The target was a protein from Candidatus Beckwithbacteria that contains a ribosomal RNA adenine methylase transferase N-terminal domain, and the sequence used may represent only one domain of it.

Target sequence: MRKSILYNQNFFKDQRLVELIVRRLNIGPNDFVYEIGPGRGMITRELAKTAGKVVAVEIDPRLCLHLQVEFTANPQVKIINADWLNYRVPESNYKVFANIPFNLTAKIVNRLVTDRKFMEAFLVV

Starting nanobody sequence: QVQLQESGGGLVQAGGSLRLSCTASGRISGIKVVGWFRQAPGKDREFVAAIIWLSGSTDNAGSVKGRFTISRDNAKNTVYLQMNSLKPEDTAVYYCAALVPLPGSDYWGRVYWGQGTQVTVSS

Co-folded model of the target and the binder:
């Protein structure tokens, strides 16, 4: 459990690998992406290059300040300080990218299945 | 409206210490987070540290972990950045920033900035 979490964090320290993953997921300029748990924005940076619109939902306001400052020049990226599980998504037909703790995976999957508003979801655990 | 004023910058030798201050005024009751950022010449602005206004919970960038400490003085509406074991690569303009939720917003906030204070670390 703890080793898997650290491996995932080290795995995503390589920006080139994140770029390849985003390309493989067929995310392009016509896509609207919700990112759950952006953290320090490694995946967010690649989504900002490829997606038409990104809404990154981050529960930690310290990370929100960091992210909002980093993406000031990227108007296609919006940073929301919220708990995804309590956030009412107003849009439909969006893709989901999530890098989340394993213990939250079941709750997030249940929410996505119940909402039925998303097109595709890509969960990294 | 929130106004932020930094102070405490200056010239210091490597290995030395400085304490930066960021004093908030105006409608400060809405501040959610205060952070420090820095920008060296020719570089992008870099996150340094942040503190949640009410709880005092902190986050530090890895590059300054163990050397810099962010803290808050409740009575003075002031956030500090204690910088120890300074290195020439810490040379930058240091900016204070505050995240304030917009009234009636859908989880959006506005970032207010100070004017910046220069820190120069000589060899």
């Amino acid at each position: 459990m703890r080793k898997s979490i650290l491996y995932n964090q080290n795995f995503f320290k390589d920006q080139r690998l994140v770029e390849l993953i985003v390309r493989r997921l067929n995310i392009g300029p016509n896509d609207f992406v919700y990112e759950i748990g952006p953290g320090r924005g490694m995946i967010t940076r690649e989504l900002a290059k490829t997606a038409g619109k990104v809404v990154a939902v981050e529960i930690d306001p310290r990370l929100c300040l960091h992210l909002q400052v980093e993406f000031t020049a990227n108007p296609q990226v919006k940073i929301i300080n919220a708990d995804w599980l309590n956030y009412r998504v107003p849009e439909s037909n969006y893709k989901v990218f999530a890098n989340i703790p394993f213990n939250l995976t079941a709750k997030i999957v249940n929410r996505l299945v119940t909402d039925r508003k998303f097109m595709e979801a890509f969960l990294v655990v | 409206q929130v106004q932020l004023q930094e102070s405490g910058g200056g010239l210091v030798q490597a290995g030395g210490s400085l304490r930066l201050s960021c004093t908030a005024s105006g409608r400060i009751s809405g501040i959610k987070v205060v952070g420090w950022f820095r920008q060296a010449p020719g570089k992008d602005r870099e996150f340094v540290a942040a503190i949640i206004w009410l709880s005092g919970s902190t986050d530090n960038a890895g590059s300054v972990k163990g050397r810099f400490t962010i803290s808050r003085d409740n009575a003075k509406n002031t956030v500090y950045l204690q910088m120890n074991s300074l290195k020439p690569e810490d040379t930058a303009v240091y900016y204070c920033a505050a995240l304030v939720p917009l009234p009636g917003s859908d989880y959006w906030g506005r970032v207010y900035w100070g004017q910046g204070t220069q820190v120069t670390v000589s060899s």

The site comprised a target helix bearing P61, R62, C64, L65, H66, Q68 and V69, together with a neighboring strand running from K78 to A82 and the nearby Y87. The starting nanobody covered the helix with all three CDRs and its framework residues F37, F47 and W113, while CDR3 also lay along the strand. Residues were numbered sequentially along each chain, without an antibody numbering scheme. All structures and binding outcomes described here were computed, and none was measured experimentally. Each mutant was built from and compared with the template, the best design up to that point, which was initially the starting nanobody.

The first mutant, V33W, replaced a CDR1 valine that packed against target R62 and L65. The result was a large predicted loss. No reliable binding pose emerged, suggesting that the bulky indole could not fit so close to the helix.

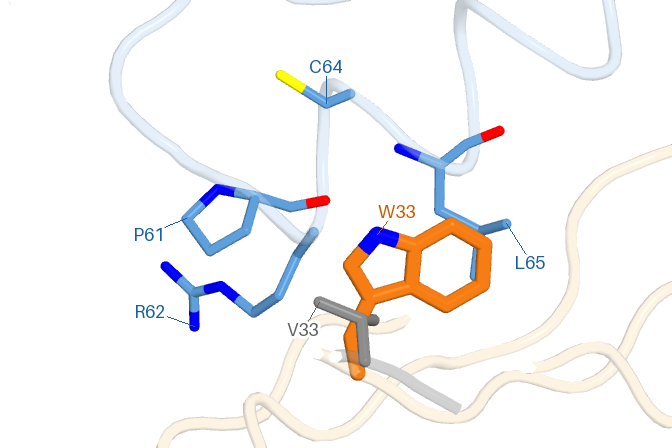
V33W laid onto the template pose near target P61, R62, C64 and L65, with the old side chain in gray, the new in orange and target residues in blue. Throughout, dashed lines are the polar contacts of just the one model drawn; the discussion ignores those that don't recur across predictions.

T58D altered a CDR2 residue whose backbone formed a hydrogen bond with target R62. It was predicted to be tolerated, with no advantage, and the template stood. Aspartate kept the bond, as might be expected of a main-chain interaction, and nanobody S57 gained a hydrogen bond to the same arginine.

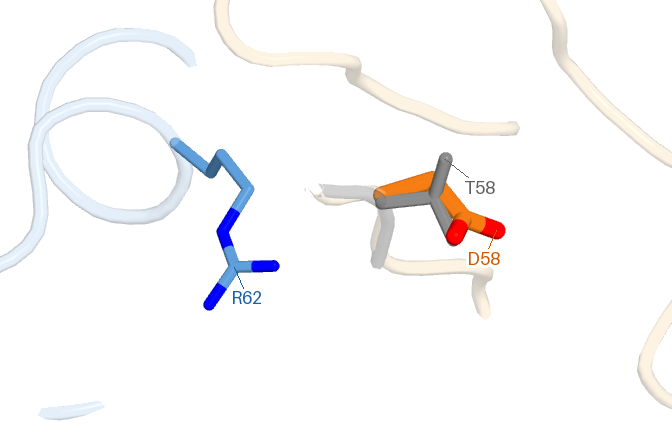
T58D beside target R62.

In CDR3, R110Y replaced an arginine that only grazed target Q68. The calculation disfavored this substitution, and it was dropped. The tyrosine made no persistent contact with the target. So small a change in contacts did not explain the loss, which may have involved charge or loop conformation.

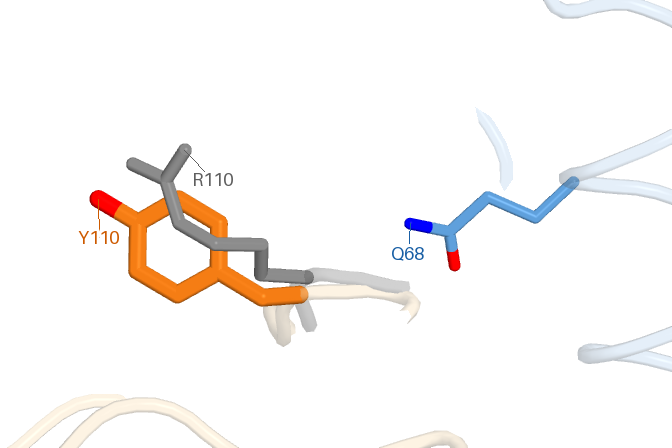
R110Y near target Q68.

V33A shortened the CDR1 valine resting on target R62 and L65. This gave a predicted gain, and the mutant became the template. The alanine packed against target P61 instead. Taken with the tryptophan result, this suggested a cramped position, where a smaller side chain let the nanobody settle better against the helix.

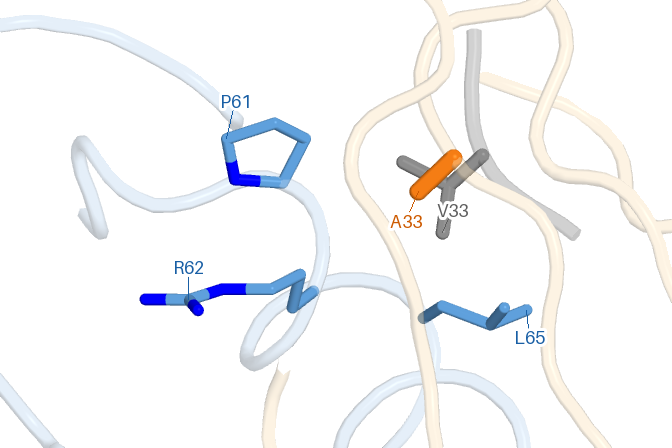
V33A with target P61, R62 and L65.

S57A removed the hydroxyl from a CDR2 serine at the fringe of target R62. Predicted binding was essentially unchanged, so serine was retained. Alanine had the same marginal contact, implying that the hydroxyl contributed little in this template.

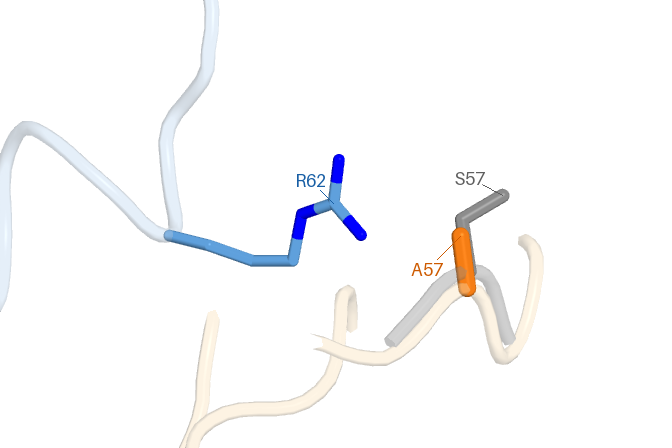
S57A near target R62.

K32L exchanged a CDR1 lysine, hydrogen-bonded to target N81, for a nonpolar residue. The substitution was computed to be neutral and was not adopted. Leucine lost the bond and only brushed target P61 and N81. The lysine's bond was probably worth little, as is common for polar contacts that compete with water.

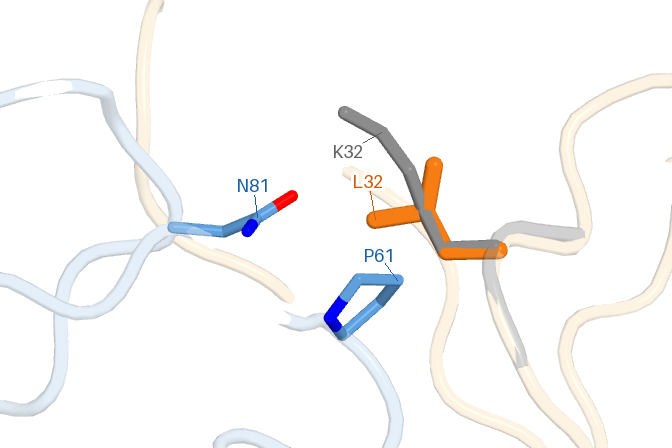
K32L with target P61 and N81.

G109P replaced a CDR3 glycine whose backbone was hydrogen-bonded to target Q68. It was predicted to be advantageous and was carried into the template. The proline packed on target I79, and the Q68 bond, although not seen here, reappeared in later models. Nanobody K32 gained contact with target P61, while F37 lost contact with target H66. Proline plausibly helped both by supplying nonpolar surface and by restraining a flexible loop.

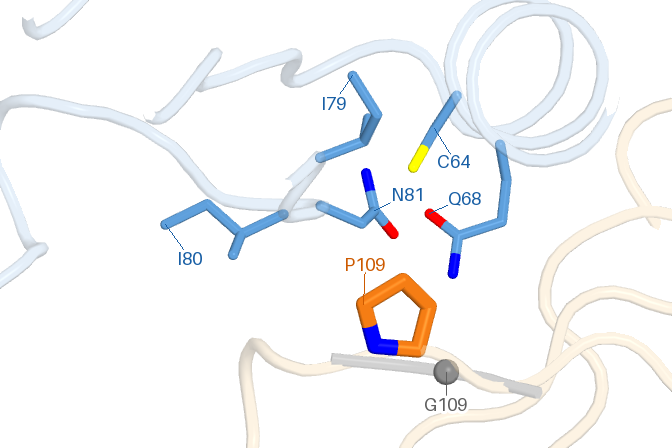
G109P among target C64, Q68, I79, I80 and N81.

G35E/A50L/D59L combined three substitutions. In CDR1, G35 had lightly touched target L65. In CDR2, A50 and D59 had both packed on target R62, with D59 also forming a salt bridge to target R40. The combination was predicted to be severely damaging, and no dependable pose was found. Crowding at two small positions, a charge beside a leucine and removal of the salt bridge were all possible causes, which this mutant could not separate.

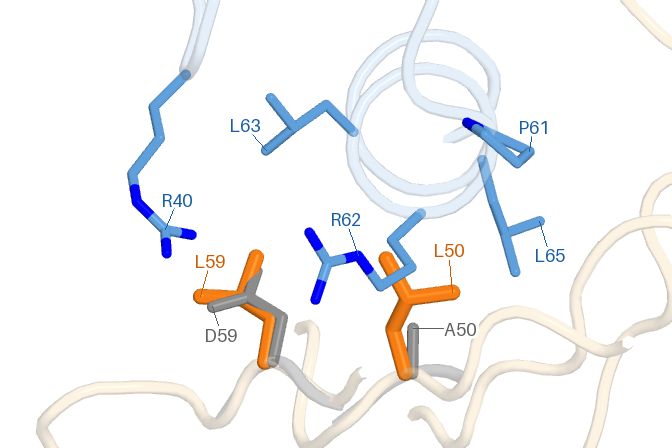
D59L and A50L laid onto the template pose near target R40, P61, R62, L63 and L65.

T58W/D106P/W108E altered the CDR2 threonine whose backbone bonded to target R62, a CDR3 aspartate in slight contact with target N81, and a CDR3 tryptophan lying on target K78 and I80. The calculation favored this mutant, and all three substitutions entered the template. E108 still packed against K78 and now formed a salt bridge with it, W58 preserved the backbone bond, and P106 had no lasting target contact. Nanobody D59 ceased to pack on target R62, as did Y107 on target I80. Charge pairing with the lysine was an attractive explanation, but loop stiffening by proline could also have contributed, and none of the substitutions was tested alone.

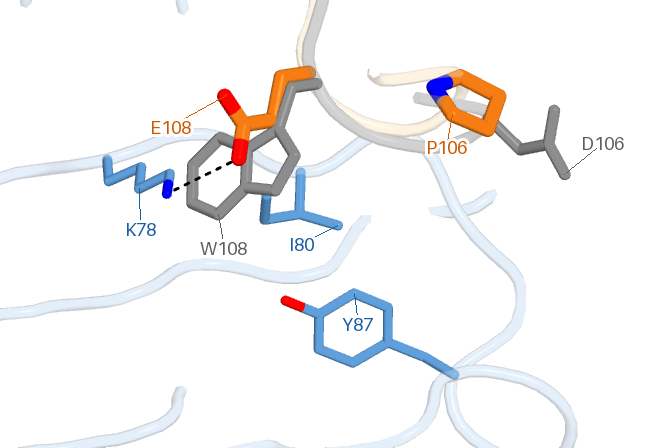
W108E and D106P with target K78, I80 and Y87.

A33T/L99F/E108I replaced the alanine on target P61, a CDR3 leucine on target P61, C64 and L65, and the glutamate paired with target K78. A large predicted loss followed, and the template was kept. The complex could not be modelled with confidence. Threonine and phenylalanine may have crowded the helix, and isoleucine could not form the salt bridge, but their individual effects remained unknown.

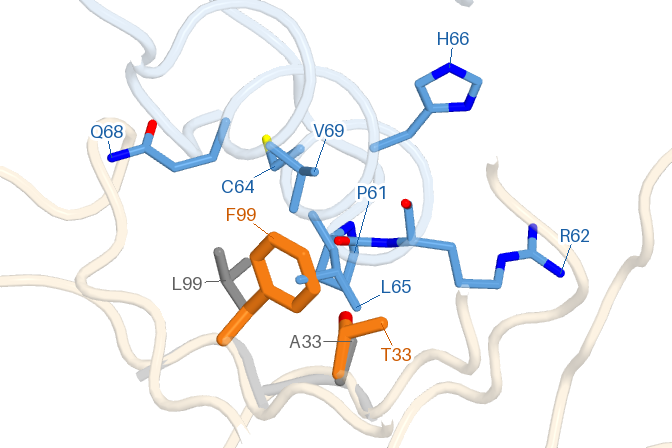
L99F and A33T laid onto the template pose near target P61, R62, C64, L65, H66, Q68 and V69.

In I52V/L99P/Y107M, the original CDR2 isoleucine had packed on target P61 and R62, and L99 on target P61, C64 and L65. Y107 had rested on target A82 and Y87 while forming a backbone-to-backbone hydrogen bond with target N81. This set was computed to be highly unfavorable and was discarded. V52 kept the isoleucine's contacts, but P99 reached only L65. M107 packed on target I80 and Y87 without the N81 bond or the A82 contact, and nanobody E108 gained contact with I80. The pattern suggested that CDR3 had lost part of its hold on both helix and strand.

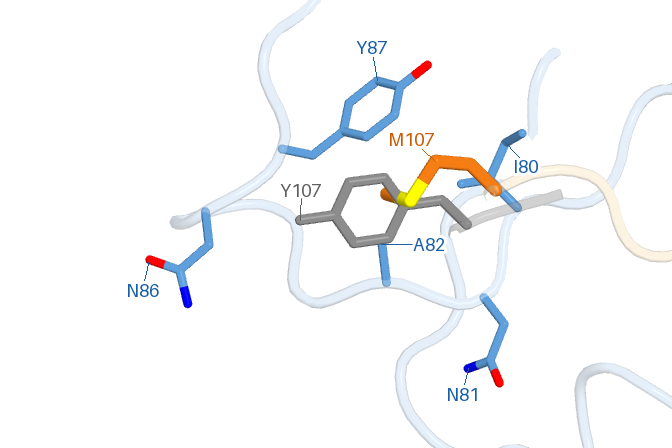
Y107M with target I80, N81, A82, N86 and Y87.

V34D/E108D/P109Y changed a CDR1 valine that scarcely met target L65, the glutamate on target K78, and the proline contacting target Q68 and I79. The calculation strongly disfavored it, leaving the template in place. Yet Y109 packed on target C64, Q68, I79, I80 and N81 and hydrogen-bonded to Q68 and the I79 backbone, while nanobody Y107 regained I80. D108 kept the salt bridge but lost its packing, and D34 remained marginal. These contacts did not account for the loss. Because position 34 normally faces the nanobody core, a buried charge was one possible cause, as was removal of the proline's restraint.

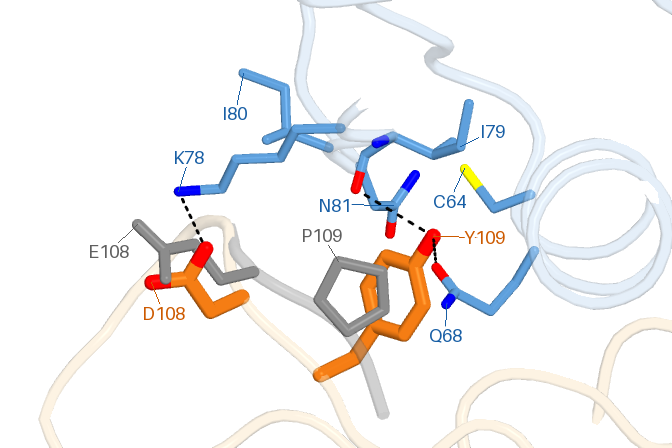
P109Y and E108D with target C64, Q68, K78, I79, I80 and N81.

I52A truncated the CDR2 isoleucine lying across target P61 and R62. The substitution was predicted to be tolerated but offered no gain, so isoleucine stayed. Alanine still packed on R62 but no longer reached P61, which implied that the latter contact was dispensable.

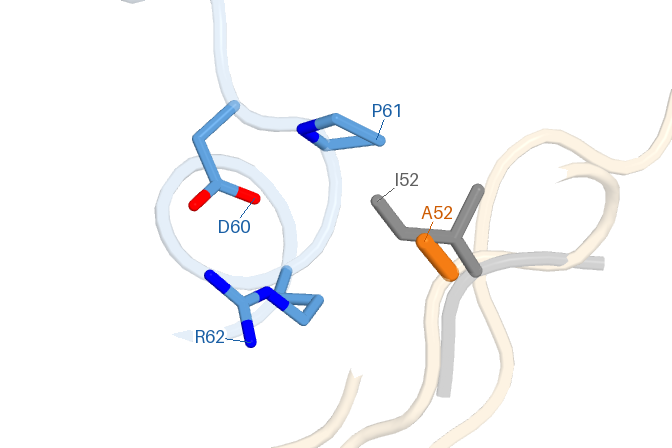
I52A near target D60, P61 and R62.

G35Y/I52K/Y107R replaced the glycine near target L65, the isoleucine on target P61 and R62, and the tyrosine contacting target N81, A82 and Y87. The predicted loss was large, and the mutant was set aside. No credible pose was obtained. Tyrosine may have been too big for the glycine's space, while the new positive charges could have been repelled by target R62 and K78.

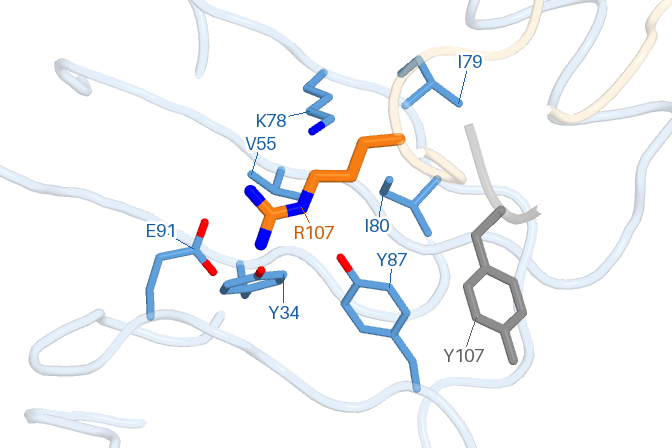
Y107R laid onto the template pose with target Y34, V55, K78, I79, I80, Y87 and E91.

L99N put a polar side chain of similar size in place of the leucine on target P61, C64 and L65. The calculation showed no preference, and leucine remained in the template. Asparagine still packed on L65 and formed hydrogen bonds to target Q68 and the P61 backbone. Nanobody A33 gained contact with target R62, and Y107 and E108 with target I80. These interactions apparently offset the lost nonpolar packing without surpassing it.

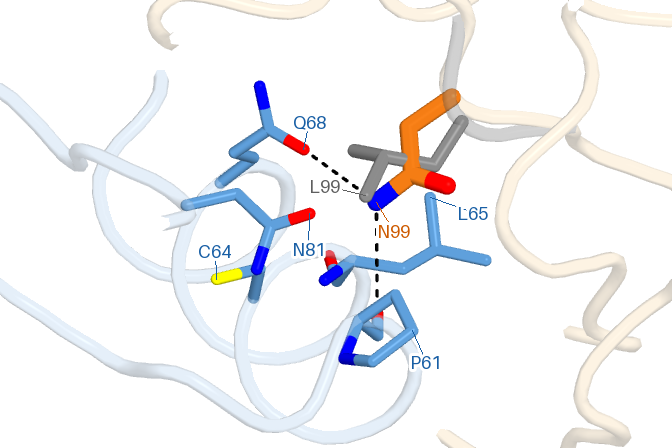
L99N with target P61, C64, L65, Q68 and N81.

A50I/A98L/L99M altered the alanine against target R62, a CDR3 alanine just reaching target L65, and the leucine on target P61, C64 and L65. Together they were predicted to be highly damaging, and none was kept. The mutant yielded no trustworthy pose. Enlarging both alanines may have held the helix away from the nanobody, although an effect of methionine could not be excluded.

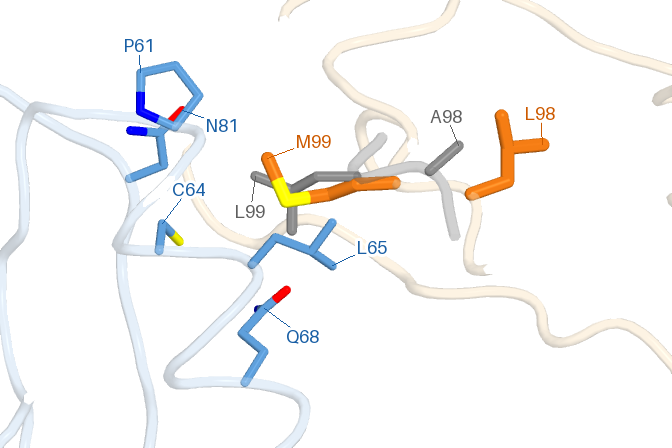
L99M and A98L laid onto the template pose near target P61, C64, L65, Q68 and N81.

The best design overall was therefore V33A/T58W/D106P/W108E/G109P, which showed a large predicted gain over the starting nanobody and a confidently modelled interface.

Final nanobody sequence: QVQLQESGGGLVQAGGSLRLSCTASGRISGIKAVGWFRQAPGKDREFVAAIIWLSGSWDNAGSVKGRFTISRDNAKNTVYLQMNSLKPEDTAVYYCAALVPLPGSPYEPRVYWGQGTQVTVSS

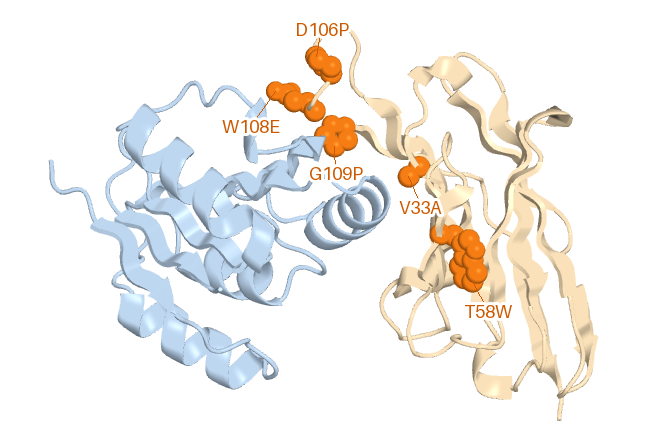
The final complex, with the target in pale blue, the nanobody in pale orange and side chains that differ from the start as orange spheres.

Against the target helix, the predictions favored a close-fitting, largely nonpolar surface. Nanobody A33, A50 and I52 covered target P61 and R62, and L99 lay on P61, C64 and L65. Nanobody F37, F47, V111 and W113, which were never varied, covered the stretch from target L65 to V69. Position 33 did best with a small side chain, whereas position 52 accepted alanine and position 99 accepted asparagine. Position 58 bonded to target R62 through its backbone and accommodated very different side chains.

Along the target strand, the favored CDR3 had tyrosine at 107, bonded by its backbone to target N81 and packed on A82 and Y87, followed by glutamate at 108 paired with target K78 and proline at 109 against target I79. Of these, only the proline's benefit was isolated. The predictions argued against tryptophan at 33 and tyrosine at 110. Less certainly, because the evidence came from combined substitutions, they also argued against enlarging G35, A50 or A98, placing a charge at 34, or replacing Y107. Additional contacts alone did not guarantee a predicted gain.